Side-chain changes in a minibinder against an Aha1-like protein

The target was a protein from Micrococcaceae that contains an Activator of Hsp90 ATPase homologue 1/2-like C-terminal domain. Its sequence, which may cover only one domain, was: MDVIFSHAAPSEDDDRGGEGLPAHIHSVLVPVHADQAFEGFTDYLHLWWPLGVYSHFGSGSHISFSQGQMIEESEDGDQHLWGEIIDFEMSQRIVINFSLGMESAPSTRLEFTFAEAGTGTEVGLRHEGWARGSAGKAQYERYERWGEVIEYYARFMGAQL

The site combined a largely hydrophobic helical surface with neighboring strands and loops that offered acidic side chains and exposed backbone. The binder, a 74-residue minibinder, started as: MNVRGPELESSPRNIRLTFLLDGDVVVLYWRKVKGREATVEAIRLKDFSLKKISEEKFWELLDYIMSNEDVKEV

All structures here were modelled, and every effect on binding came from a computed assessment of the interface, not from an experiment.

In the starting model, binder residues V25, V27, I43 and L45 covered the patch formed by target Y44, L47, F156 and M157, with binder F48 on a loop alongside. Binder Y29 lay against target H46, L47 and H62. The binder's N14 and R16 hydrogen-bonded to target backbone, while its R13, R31 and R36 reached the acidic stretch from target E73 to D76. Each trial changed the reference, meaning the best design so far, which at first was this one.

Trial 1, I43->V, left predicted binding about the same. Valine is a methyl group shorter than isoleucine, but from this position on the binder's fourth strand it still reached target Y44 and L47. The extra carbon apparently added little. As with any tie, the reference stayed as it was.

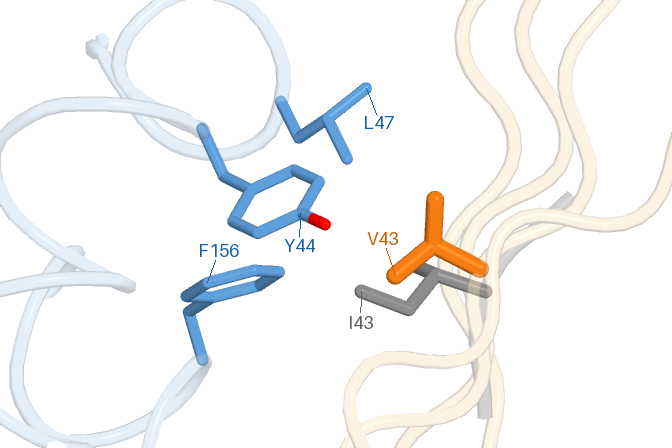
Binder I43->V beside target Y44, L47 and F156, with the old side chain gray, the new one orange and target residues blue. In every panel, a dashed line is a polar contact in that particular model; only those that persist from model to model count as bonds in the text.

Trial 2, V25->F, gave a poorer predicted binder. On the third strand, valine had rested against target F156, whereas phenylalanine found no stable partner. Binder L45 also lost target M157, among other shifts. The ring was probably too bulky for the space that valine filled.

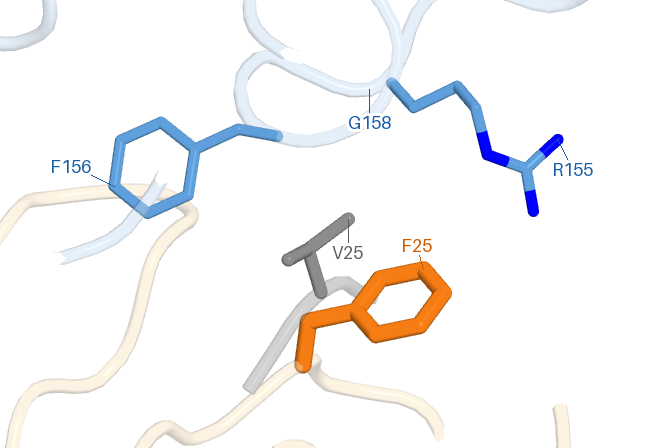
Binder V25->F near target R155, F156 and G158.

In trial 3, R13->A made no appreciable difference to the calculation. This loop arginine had formed a salt bridge with target D76 and hydrogen bonds with target E75, and alanine kept only the packing against E75. Exposed polar contacts compete with water, which may explain why these were worth so little.

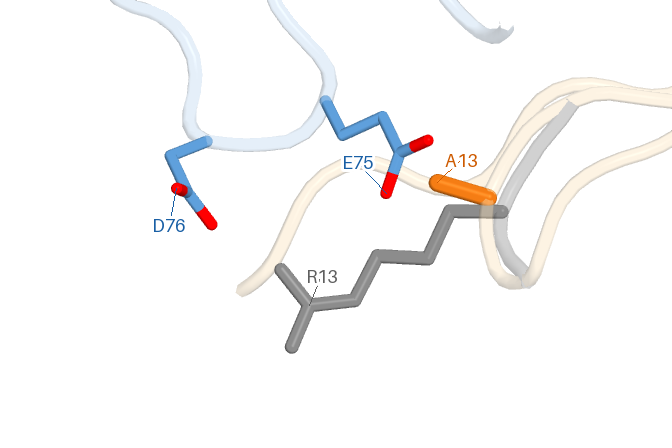
Binder R13->A with target E75 and D76.

Trial 4, Y29->S, brought a predicted loss. From the third strand, tyrosine had spanned target H46, L47 and H62 and hydrogen-bonded to H62. Serine only grazed L47, so the likely cost was the broad packing surface of the ring.

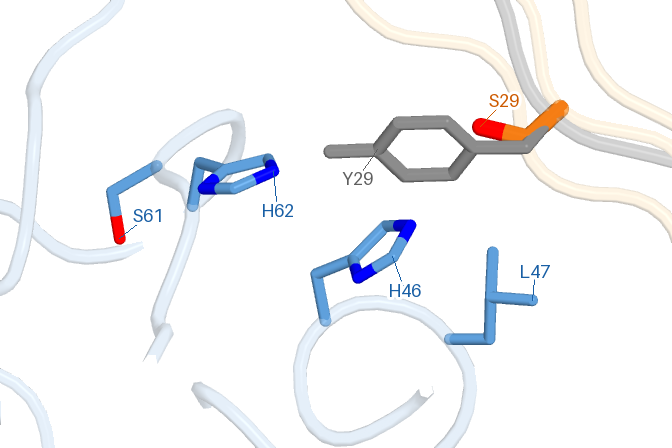
Binder Y29->S among target H46, L47, S61 and H62.

Y29->W, in trial 5, was disfavored by the calculation. Tryptophan lay against the same target residues as tyrosine but made no hydrogen bond to H62. Either the missing bond or an awkward fit of the larger ring could have been responsible, and this trial alone could not separate them.

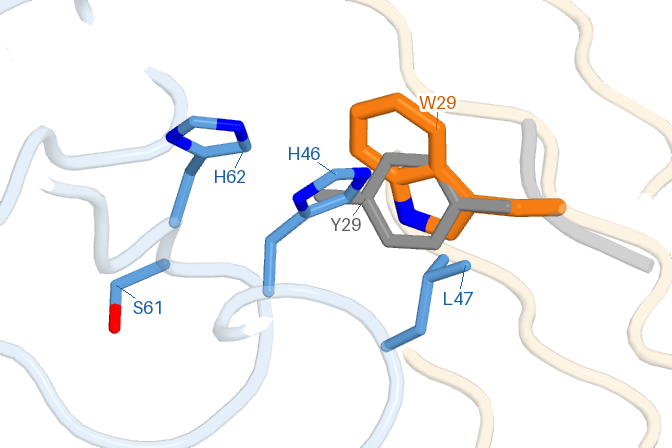
Binder Y29->W among target H46, L47, S61 and H62.

Trial 6 made the change V27->W, and the result was a poorer predicted binder. Like valine, tryptophan touched target L47 and F156 from the third strand. However, binder V25 lost target F156 and binder R16 lost target W48, while backbone hydrogen bonds to target Q36 appeared. The large ring seemed to dislodge its neighbors.

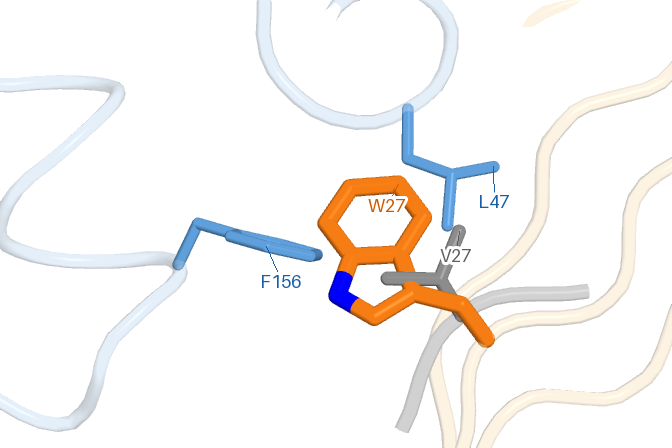
Binder V27->W beside target L47 and F156.

In trial 7, L45->F was neutral in the prediction. Both side chains met target M157 from the fourth strand. There appeared to be room for a ring, but it found no additional partner, and leucine stayed.

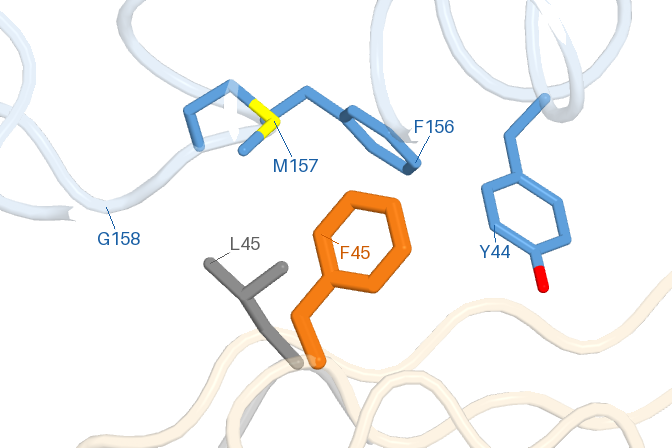
Binder L45->F near target Y44, F156, M157 and G158.

The calculation disfavored Y29->Q in trial 8. Glutamine kept the contact with target L47 but gave up H46 and H62. A flexible polar chain was presumably a poor substitute for a flat ring against those histidines.

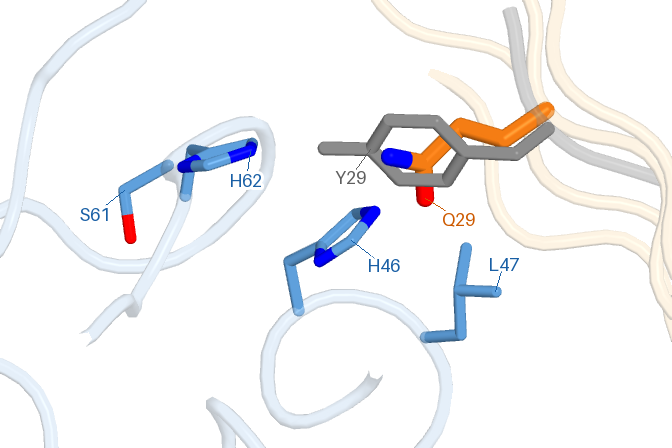
Binder Y29->Q among target H46, L47, S61 and H62.

Trial 9, N14->F, produced a predicted gain. On the second strand, asparagine had hydrogen-bonded to the backbone of target G60 and S61. Phenylalanine gave up those bonds, stayed against G60 and reached target L51, while binder R13 added a salt bridge to target E75. Glycine leaves its backbone open to a flat ring, and covering that surface may have been worth more than the polar contacts. This design became the reference.

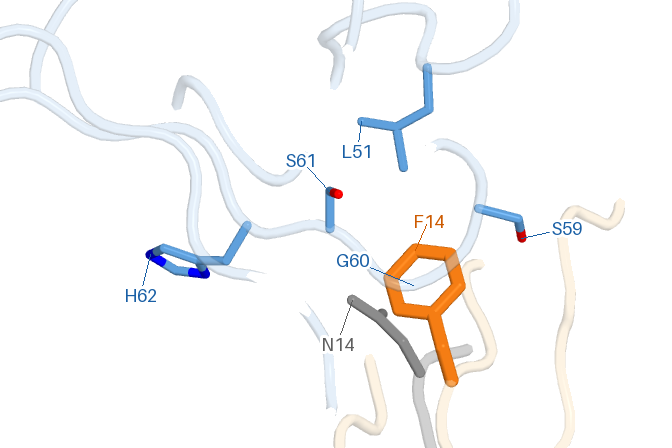
Binder N14->F with target L51, S59, G60, S61 and H62.

With L45->T in trial 10, predicted binding stayed level with the new reference. Threonine traded leucine's contact with target M157 for packing on target F156 and hydrogen bonds to target Q36 and the F156 backbone. The exchange seemed to balance out, and it was not kept.

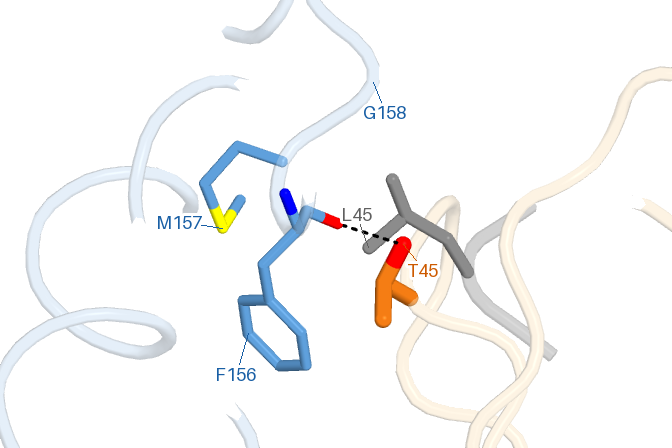
Binder L45->T near target F156, M157 and G158.

Trial 11, V27->L, came out as a predicted loss. Leucine retained the contacts with target L47 and F156, though a backbone hydrogen bond between binder K34 and target E75 disappeared elsewhere. The local contacts did not explain the result. Taken with tryptophan, it suggested that side chains larger than valine disturbed the seating of the sheet.

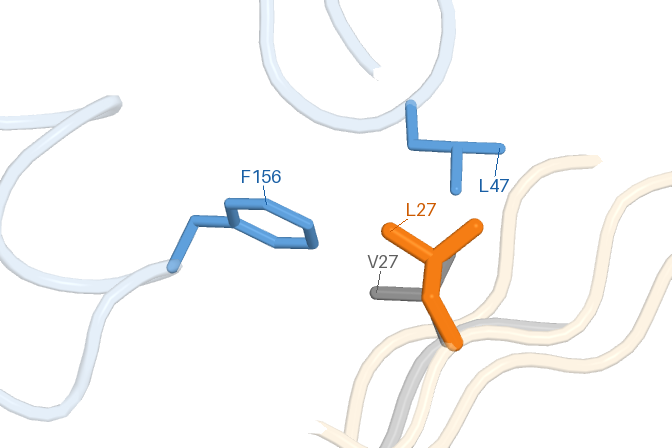
Binder V27->L beside target L47 and F156.

In trial 12, F48->G gave a better predicted binder. The loop phenylalanine had lain against target Q36, E39, Y44 and M157, whereas glycine only brushed target V32 and Q36. The new contacts came from its neighbors: binder L45 reached target V32, and binder L50 packed against target E39 and made a backbone hydrogen bond to Q36. Removing the ring, or adding glycine's backbone freedom, probably let the flanking strands settle onto the target. The reference now carried both F14 and G48.

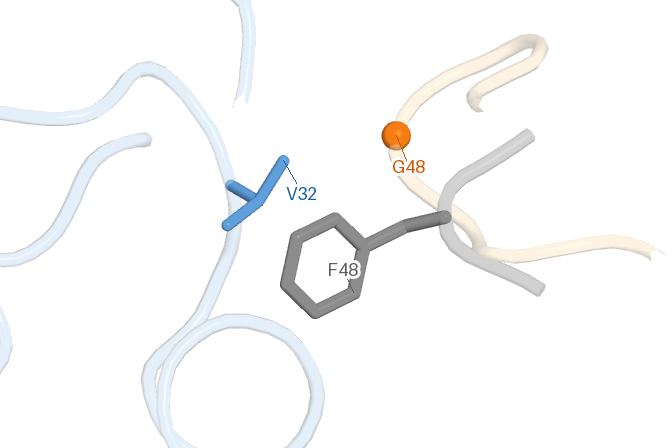
Binder F48->G near target V32, with the old binder laid onto the new pose.

Trial 13, Y29->F, was neither favored nor disfavored by the calculation. Phenylalanine kept the packing against target H46, L47 and H62 without the hydrogen bond to H62. The hydroxyl therefore looked dispensable, and tryptophan's earlier loss was more plausibly a matter of size or shape. Tyrosine remained in the reference.

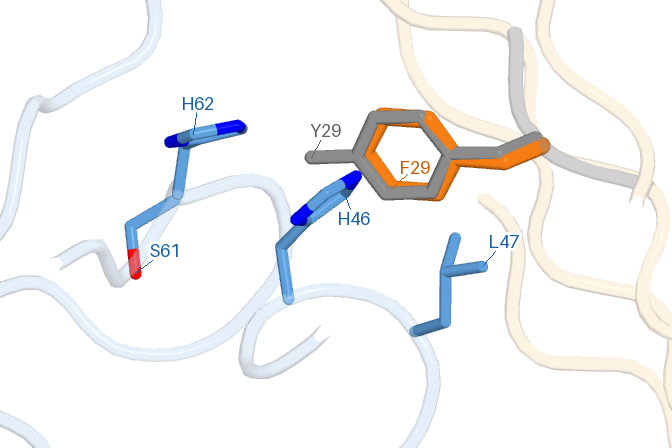
Binder Y29->F among target H46, L47, S61 and H62.

F14->I, in trial 14, led to a predicted loss. In this reference phenylalanine packed only against target G60, and isoleucine did too, although binder R13 lost its salt bridge to target E75. Hydrophobicity alone was apparently not enough, and a branched chain may have covered the glycine less well than a flat ring.

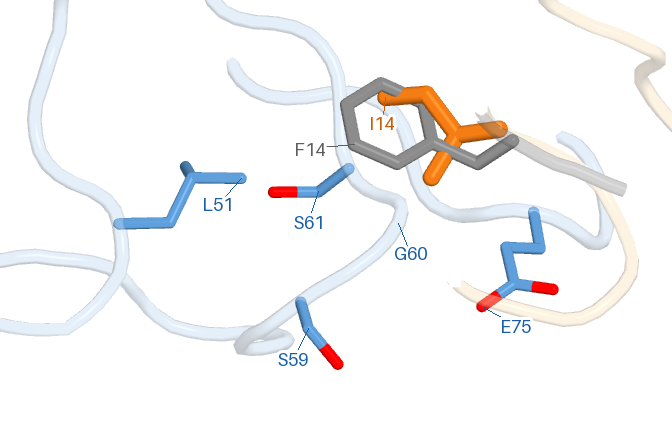
Binder F14->I with target L51, S59, G60, S61 and E75.

Trial 15 repeated I43->V on the current reference, with essentially no predicted effect. Valine again held the contacts with target Y44 and L47. Binder E9 and F14 picked up target L51 without evident benefit, and isoleucine stayed.

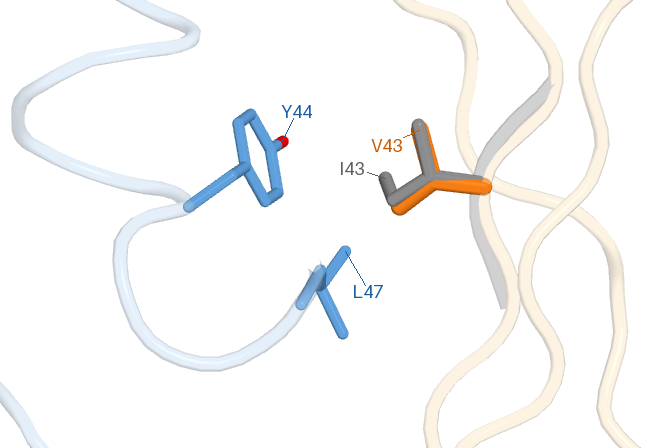
Binder I43->V beside target Y44 and L47.

Trial 16, G48->M, was disfavored by the calculation. Methionine recovered much of the old phenylalanine's packing, against target Q36, E39 and Y44, but binder L45 lost target V32 and binder Y29 lost target H62. As with phenylalanine, a large side chain here seemed to make its own contacts at the expense of the wider fit.

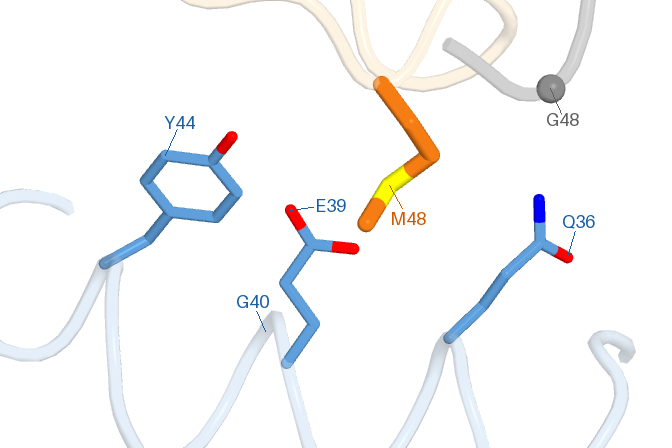
Binder G48->M near target Q36, E39, G40 and Y44, with the old binder laid onto the new pose.

In trial 17, S49->K left the prediction about where it was. On the fifth strand, serine had scarcely reached target Q36. Lysine lay against it but formed no salt bridge, and the change was not kept.

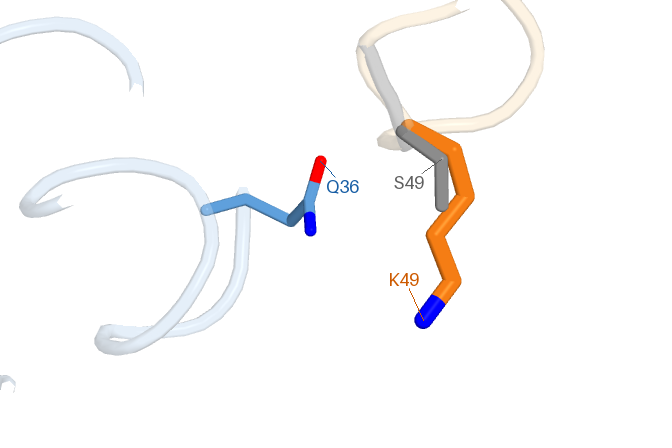
Binder S49->K beside target Q36.

The best design overall was the one from trial 12, carrying N14->F and F48->G. It was a far better predicted binder than the start, and its interface was modelled with confidence. Its sequence was: MNVRGPELESSPRFIRLTFLLDGDVVVLYWRKVKGREATVEAIRLKDGSLKKISEEKFWELLDYIMSNEDVKEV

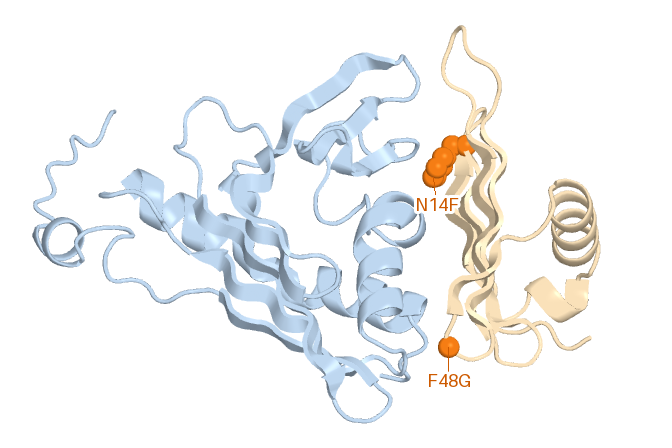
The whole final complex, with the target pale blue, the binder pale orange and the changed positions, N14->F and F48->G, as orange spheres.

Taken together, the predictions favored compact hydrophobic side chains over the target's Y44, L47 and F156: valine at binder positions 25 and 27, and isoleucine or valine at 43. They favored flat rings at binder position 29, tyrosine or phenylalanine against target H46, L47 and H62, and at position 14, phenylalanine over target G60. Glycine was preferred at binder position 48, with neighboring L45 and L50 doing the packing. Binder R16, R31, R36 and E41 supplied polar contacts in the final model, but their importance went untested, while positions 13, 45 and 49 tolerated the changes tried.

The predictions argued against enlarging binder positions 25 or 27, placing a bulky residue at 48, using asparagine or isoleucine at 14, and replacing the ring at 29 with serine, glutamine or the larger tryptophan. On this target, they appeared to reward side chains that let the whole sheet sit well over those that merely made more contacts of their own.